# Designing a minibinder against an MXAN-0049 domain protein

The target is the Immunity MXAN-0049 protein domain-containing protein from Rhodobacterales.

Target sequence: MVWAVYEPSTFGICFPQGEYVGYEEQLQTYYDTEMSDADKQALGMQDRLNSYELGRKFTKVLGPLKEMECPKVFKLKKTPKKLGAMIGPSLPLVSETLKHIIETLEPGVHQFWPIAIELPRNKTWPEQYYGLRIATFLDSFRREQSKEGAWQPLGKLFYSSDTRANAKGLAFAKDVIAGKHLWREVALVQPQICMSDELQQAVADQELYLPKHYPATEV

Starting binder: QTVEEIISRGGLSKRRQKYARAFVEILRENYPELSEAKLREIAKGAVALLRRVNSDKAAEAVIYDVARAYGLNGLTNEQLDALRRKVNQ

Computed backbone of the complex, before any changes:
């Protein structure tokens, strides 16, 4: 069984209000002093930095990330009572516990870097967090075997609303998945994060808070 | 259904509607070859994804991704600047 994981759309445990500290300046320095002209051209940034083009390295088959491309500090607006094991609206930040689960199932596959979760009054969240670049990209989505209405066209790509019914209607090819545990579906925006039953069960066994996720169909 | 009807009836906050309108205006200004039918299709996709976000930065990222999905190579820095100006008018 495949689980479709949806980025949070509302502030909460898996989407705390916060900001990256010093990251825009870090990226400008990288662009000005380290990024090659060839890389700038490949990303369409010959005349000035474009953070959305650079951001494609996080979610597309353009990695791995270089150290200067990675944010170092995420500062929360308020100290939360609970913090999701996976947080963030576009770049997943994961707890050390979730990182360990992922690395147990898929050792050495994905890219992690330490990130400080800062709190008000110069406090730090007690558990270590990591930025995560999911390094597995699959085209296992099968439109013709999916339930009608579960997906919609979006130019060269497709999308599906983040409901249990739509997720269940999505079909993914078992032979393409080939035992992978954590991946992005290249045909489904932005692109869709998917996980195996084994990963979902390990998360549930430790009662970790993940973003909204629903079971989908393997074919 | 017109582009404006798609945007106004799409369940978006007023702020997100400004993003959708600004995007379509930029498309008309920079890609005059786009048919009204194509603009309606793009607007439907943008609206659907804009319902899923709750910050200005996330709204810009959605617009950027929709532009790439339609083969527009995202938005240029000038187009992003124009988007921000139009939303904040």
């Amino acid at each position: 069984m495949v689980w479709a994981v949806y980025e949070p759309s509302t502030f909460g445990i898996c989407f705390p209000q916060g900001e990256y500290v010093g990251y825009e300046e870090q990226l400008q320095t990288y662009y000005d002093t380290e990024m090659s002209d060839a890389d700038k051209q490949a990303l369409g940034m010959q005349d000035r930095l474009n953070s959305y083009e650079l951001g494609r390295k996080f979610t597309k088959v353009l990695g791995p990330l270089k150290e200067m491309e990675c944010p170092k500090v995420f500062k929360l607006k308020k100290t939360p009572k609970k913090l999701g094991a996976m947080i963030g609206p576009s770049l997943p930040l994961v707890s050390e516990t979730l990182k360990h689960i992922i690395e147990t199932l898929e050792p050495g596959v994905h890219q992690f870097w330490p990130i400080a979760i800062e709190l008000p009054r110069n406090k730090t969240w007690p558990e270590q967090y990591y930025g995560l670049r999911i390094a597995t990209f699959l085209d296992s989505f099968r439109r013709e075997q999916s339930k009608e209405g579960a997906w919609q066209p979006l130019g060269k790509l497709f999308y599906s609303s983040d409901t249990r019914a739509n997720a269940k209607g999505l079909a993914f090819a078992k032979d393409v998945i080939a035992g992978k545990h954590l991946w992005r579906e290249v045909a489904l925006v932005q692109p869709q994060i998917c996980m195996s039953d084994e990963l979902q069960q390990a998360v549930a066994d430790q009662e970790l808070y993940l973003p909204k996720h629903y079971p989908a169909t393997e074919v | 259904q017109t582009v404006e009807e798609i945007i106004s009836r799409g369940g978006l906050s007023k702020r997100r509607q400004k993003y959708a309108r600004a995007f379509v205006e930029i498309l008309r200004e920079n890609y005059p070859e786009l048919s009204e039918a194509k603009l309606r299709e793009i607007a439907k996709g943008a609206v659907a994804l804009l319902r899923r976000v709750n910050s200005d930065k996330a709204a810009e990222a959605v617009i950027y991704d929709v532009a790439r999905a339609y083969g527009l190579n995202g938005l240029t820095n000038e187009q992003l600047d124009a988007l921000r100006r139009k939303v904040n008018q």

All structures and outcomes here are model predictions, plausible but untested by experiment.

## Binder helix 4 and its neighbours

The first mutant combines p.Lys44Tyr and p.Ala69Glu, and its predicted binding is weaker than that of the parent, the best design so far. Binder Tyr44 only grazes target Gln152. Glu69 forms a salt bridge with target Lys60, but loses alanine's packing on target Leu154 and backbone hydrogen bond to Lys156, which may outweigh the gain.

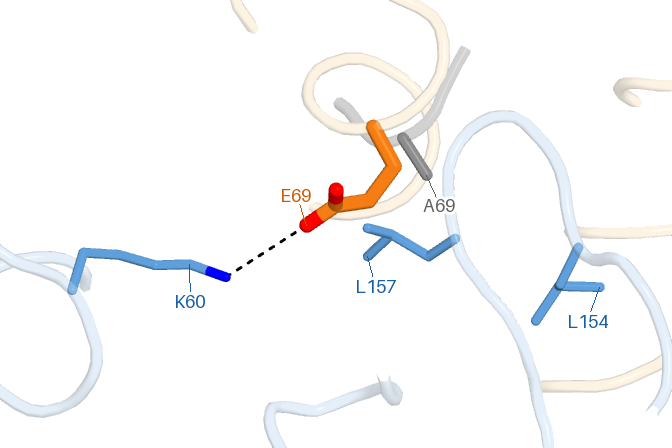
The p.Ala69Glu mutation near target Lys60, Leu154 and Leu157, with the old side chain gray, the new one orange and target residues blue. Throughout, dashed lines are the polar contacts of just the one model drawn; the text follows the consensus of the predictions, so the two can differ.

Pairing p.Arg68Lys with p.Gly71Ala is predicted to destabilize the complex. Binder Lys68, like arginine, pairs with target Glu53 while sitting near the like-charged Arg56, and position 71 still just brushes target Lys156. These unchanged contacts do not explain the decline, though binder Leu49 loses its packing on target Tyr159.

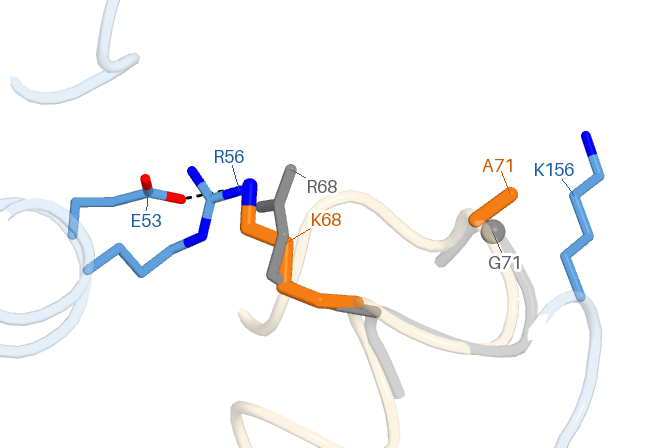
The p.Arg68Lys and p.Gly71Ala mutations beside target Glu53, Arg56 and Lys156.

With p.Gly45Leu and p.Ala69Val, predicted binding is far weaker. The model cannot place this mutant reliably. Both original residues are small and lie near target Leu154, so crowding is a possible cause.

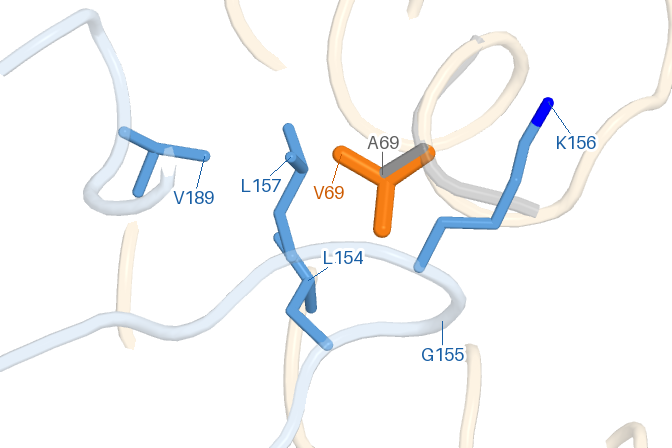
The p.Ala69Val mutation, overlaid on the parent's pose, near target Leu154, Lys156 and Leu157.

The mutant carrying p.Ala69Phe and p.Leu75Phe is inferior by the score. Binder Phe69 keeps alanine's contacts and also reaches target Val189, while Phe75 loses the backbone hydrogen bond to target Asn50. Extra hydrophobic contact evidently does not guarantee a better design.

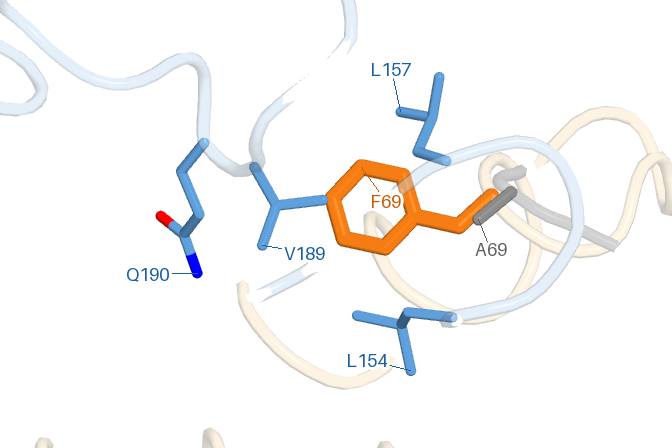
The p.Ala69Phe mutation among target Leu154, Leu157, Val189 and Gln190.

Together, p.Val53Leu and p.Glu60Ser are predicted to weaken binding greatly, leaving no dependable pose. Binder Val53 has no lasting target contact, but Glu60 packs against and hydrogen-bonds to target Tyr52. Serine may be too short to cover that ring.

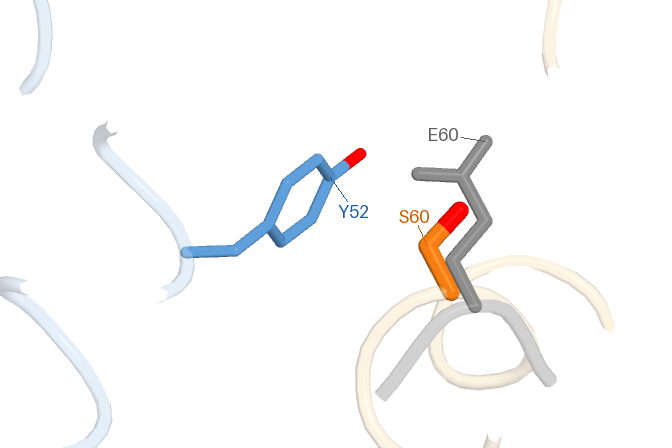
The p.Glu60Ser mutation beside target Tyr52.

## The target's strands and loops

Introducing p.Val66Lys and p.Asp81Tyr is predicted to destabilize the complex severely. With no trustworthy pose, only the parent offers clues. One mutation puts a charge where binder Val66 meets the hydrophobic target Leu154, and the other removes the charge that pairs with target Arg48.

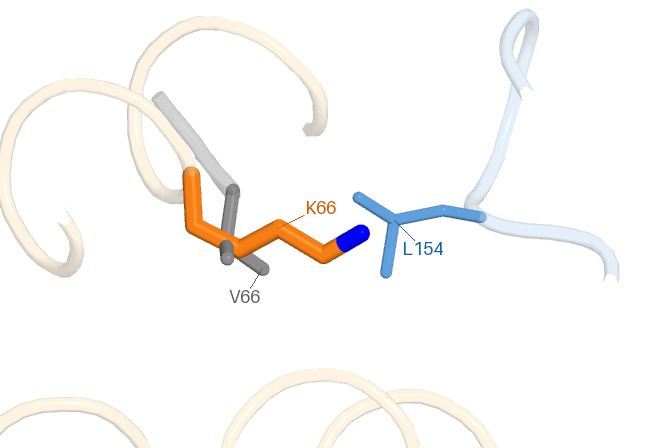
The p.Val66Lys mutation, overlaid on the parent's pose, next to target Leu154.

Predicted binding is weaker with p.Leu49Phe and p.Asp81Asn. Binder Phe49 extends leucine's packing from target Tyr159 to Val189 and Gln190. Neutral Asn81, however, cannot form the salt bridge to target Arg48, and binder Asn77 loses its hydrogen bonds to that residue too. Loosening this polar cluster may cost more than the ring adds.

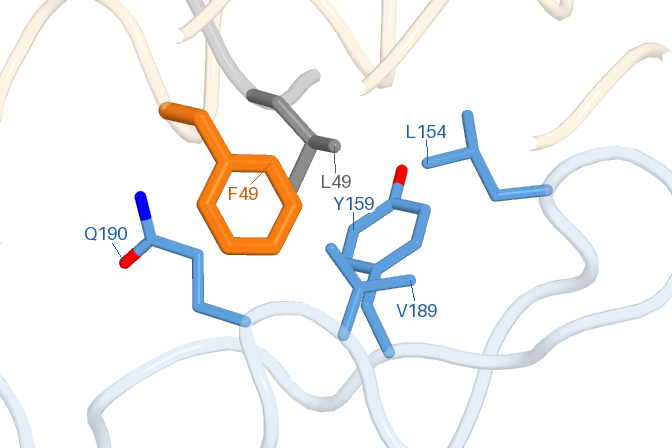
The p.Leu49Phe mutation near target Tyr159, Val189 and Gln190.

The combination of p.Ala69Met and p.Asn73Met leaves the score about level, and the parent stays. The binder adopts a different pose, with Met69 against target Ser9 and Phe15 rather than Leu154 and Leu157. The light contact at binder position 73 moves from target Glu53 to Arg56. A tie here does not show that methionine fits the original site.

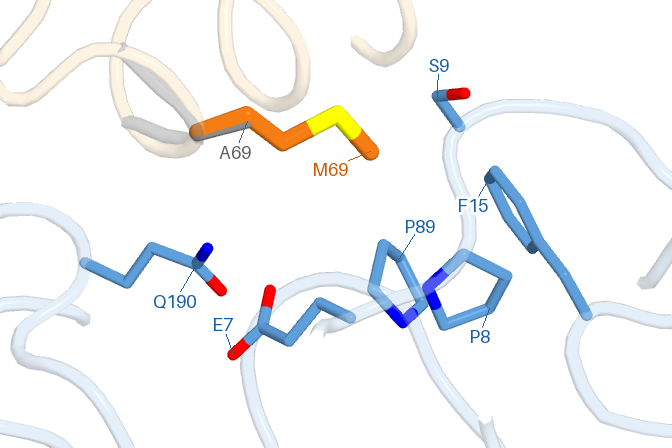
The p.Ala69Met mutation near target Ser9 and Phe15, with the parent overlaid on the new pose.

A mutant with p.Arg52Val and p.Glu60Trp is far inferior by the score. Its placement is unresolved. In the parent, binder Arg52 lightly touches target Pro8, Ser9 and Ser160, which valine may not reach, and tryptophan may be too bulky for glutamate's place against target Tyr52.

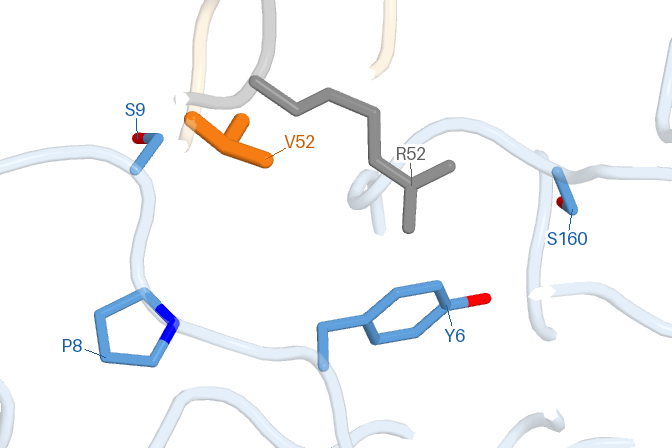
The p.Arg52Val mutation near target Pro8, Ser9 and Ser160.

Combining p.Ala61Val and p.Val66Tyr is predicted to weaken binding sharply. The new side chains still meet target Tyr52 and Leu154, respectively, but the pose shifts and binder Ala48 and Leu49 both leave target Tyr159. Added bulk may lever helix 3 away from that strand.

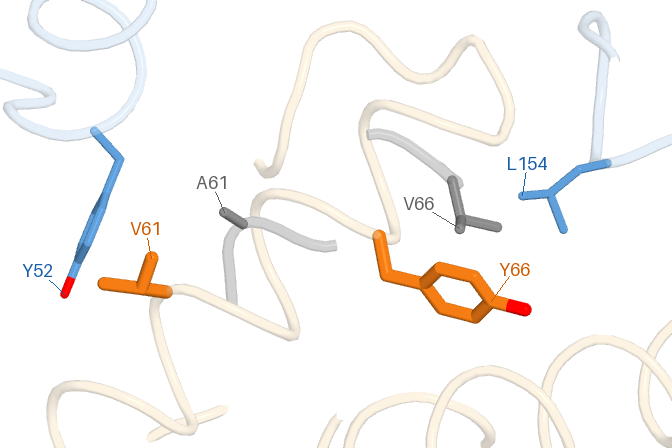
The p.Ala61Val and p.Val66Tyr mutations beside target Tyr52 and Leu154.

For p.Arg52Met with p.Ala69Thr, predicted binding is weaker. The pose moves, and binder Met52 packs on target Phe11. Thr69 gives up alanine's contacts with target Leu154, Lys156 and Leu157 and merely skims Val189 and Gln190, probably a poor exchange.

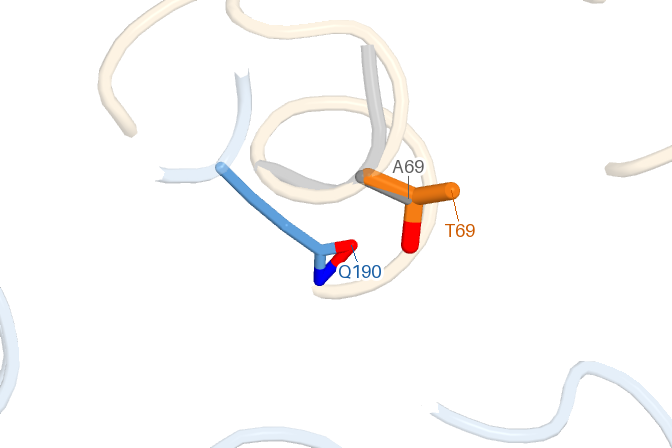
The p.Ala69Thr mutation near target Gln190, with the parent overlaid on the new pose.

## Around target Phe11, Arg48 and Tyr52

The pair p.Asn54Tyr and p.Glu60Leu leaves predicted binding essentially unchanged and is not kept. Binder Tyr54 retains packing on target Phe11, but loses Phe15 and the hydrogen bond to the Ser9 backbone. Leu60 covers target Tyr52 without a hydrogen bond, suggesting that a medium-sized side chain matters more here than polarity.

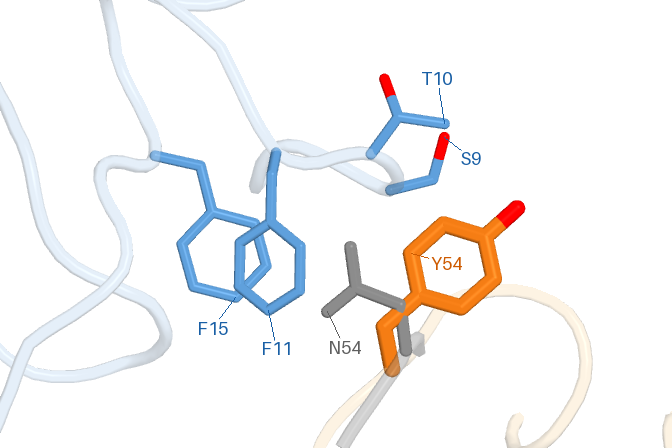
The p.Asn54Tyr mutation beside target Ser9, Thr10, Phe11 and Phe15.

With p.Ser55Thr and p.Tyr64Phe, the mutant is superior by the score and becomes the parent. Binder position 55 makes no persistent target contact either way. Phe64 keeps the packing on target Tyr52 and Glu53, so tyrosine's hydrogen bond to Glu53 appears dispensable. Elsewhere, binder Arg52 gains a hydrogen bond to the target Ser160 backbone, and Asn77 trades some contacts for one to target Asp47. The source of the gain is unclear.

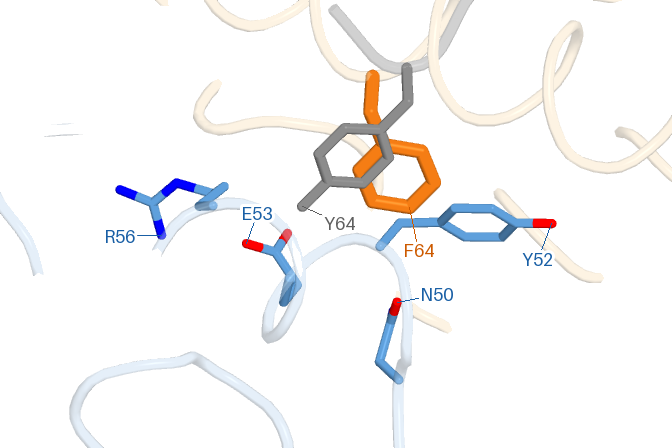
The p.Tyr64Phe mutation near target Tyr52, Glu53 and Arg56.

Applying p.Asn77Ser and p.Leu80Val to this parent is predicted to destabilize the complex. Binder Ser77 stays against target Arg48 and bonds to it through the backbone, but loses asparagine's hydrogen bonds to target Asp47 and Asn50. Val80 loses leucine's faint contacts with target Arg48 and Asn50. The shorter side chains probably lack the reach.

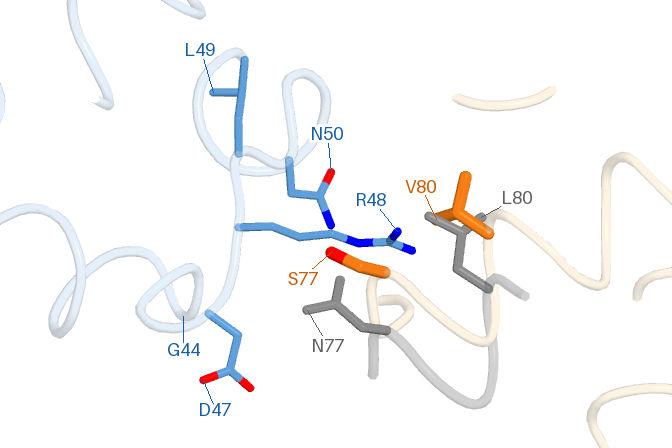
The p.Asn77Ser and p.Leu80Val mutations along target Asp47, Arg48 and Asn50.

The mutations p.Asn54Phe and p.Arg68Asp are predicted to strengthen binding, and both are carried forward. In the parent, binder Asn54 packs only on target Phe11, whereas Phe54 spreads over Ser9, Thr10, Phe11 and Phe15. Asp68 gives up the salt bridge to target Glu53 but forms bridges with Arg56 and Lys60, turning a likely repulsion from Arg56 into attraction. Either mutation, or both, could be responsible.

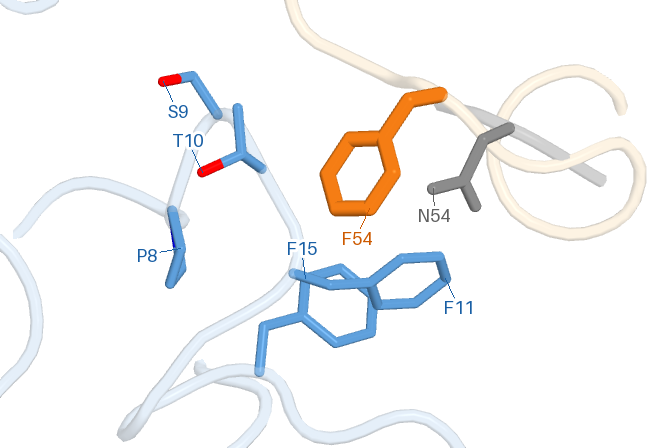
The p.Asn54Phe mutation against target Ser9, Thr10, Phe11 and Phe15.

Adding p.Gly11Lys and p.Ala61Gln gives stronger predicted binding, and both are kept. Binder position 11 has no regular target contact before or after. Gln61 packs on target Tyr52 as alanine does, and binder Leu75 regains its backbone hydrogen bond to target Asn50. These modest changes do not clearly account for the improvement.

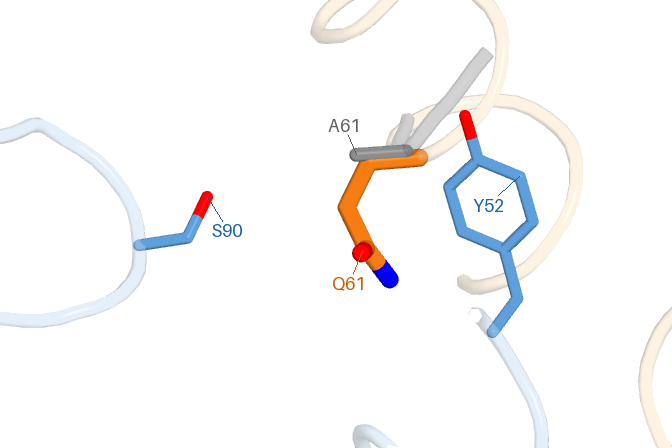
The p.Ala61Gln mutation near target Tyr52 and Ser90.

## The interface as a whole

This last mutant is the best design, far superior to the start by the score, with a confidently predicted interface. It carries p.Gly11Lys, p.Asn54Phe, p.Ser55Thr, p.Ala61Gln, p.Tyr64Phe and p.Arg68Asp.

Final binder: QTVEEIISRGKLSKRRQKYARAFVEILRENYPELSEAKLREIAKGAVALLRRVFTDKAAEQVIFDVADAYGLNGLTNEQLDALRRKVNQ

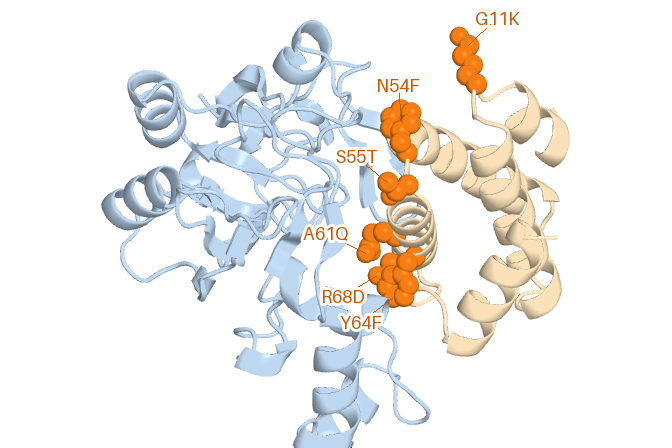
The final complex, with the target pale blue, the binder pale orange and side chains that differ from the start as orange spheres.

Since mutations came in pairs, each preference is an inference. The predictions favor surrounding target Tyr52 with a medium-sized residue at binder position 60, glutamine at 61, phenylalanine at 64 and leucine at 80. They also favor phenylalanine at binder position 54, against the target's Ser9 loop, and an acid at 68, facing target Arg56.

Along the target's strands, the preferred binder keeps compact hydrophobic residues: Ala48 and Leu49 on target Tyr159, and Val66 and Ala69 on target Leu154. Binder Tyr70 also covers target Leu154, while Arg52 reaches target Ser160 and Asp162. At the target's Asp47 to Asn50 loop, the predictions favor the hydrogen-bonding amide of binder Asn77 and the negative charge of Asp81.

They argue against enlarging binder Ala69, putting bulk or charge at 66, using very small or very large residues at 60, shortening Asn77 and removing the charge at 81.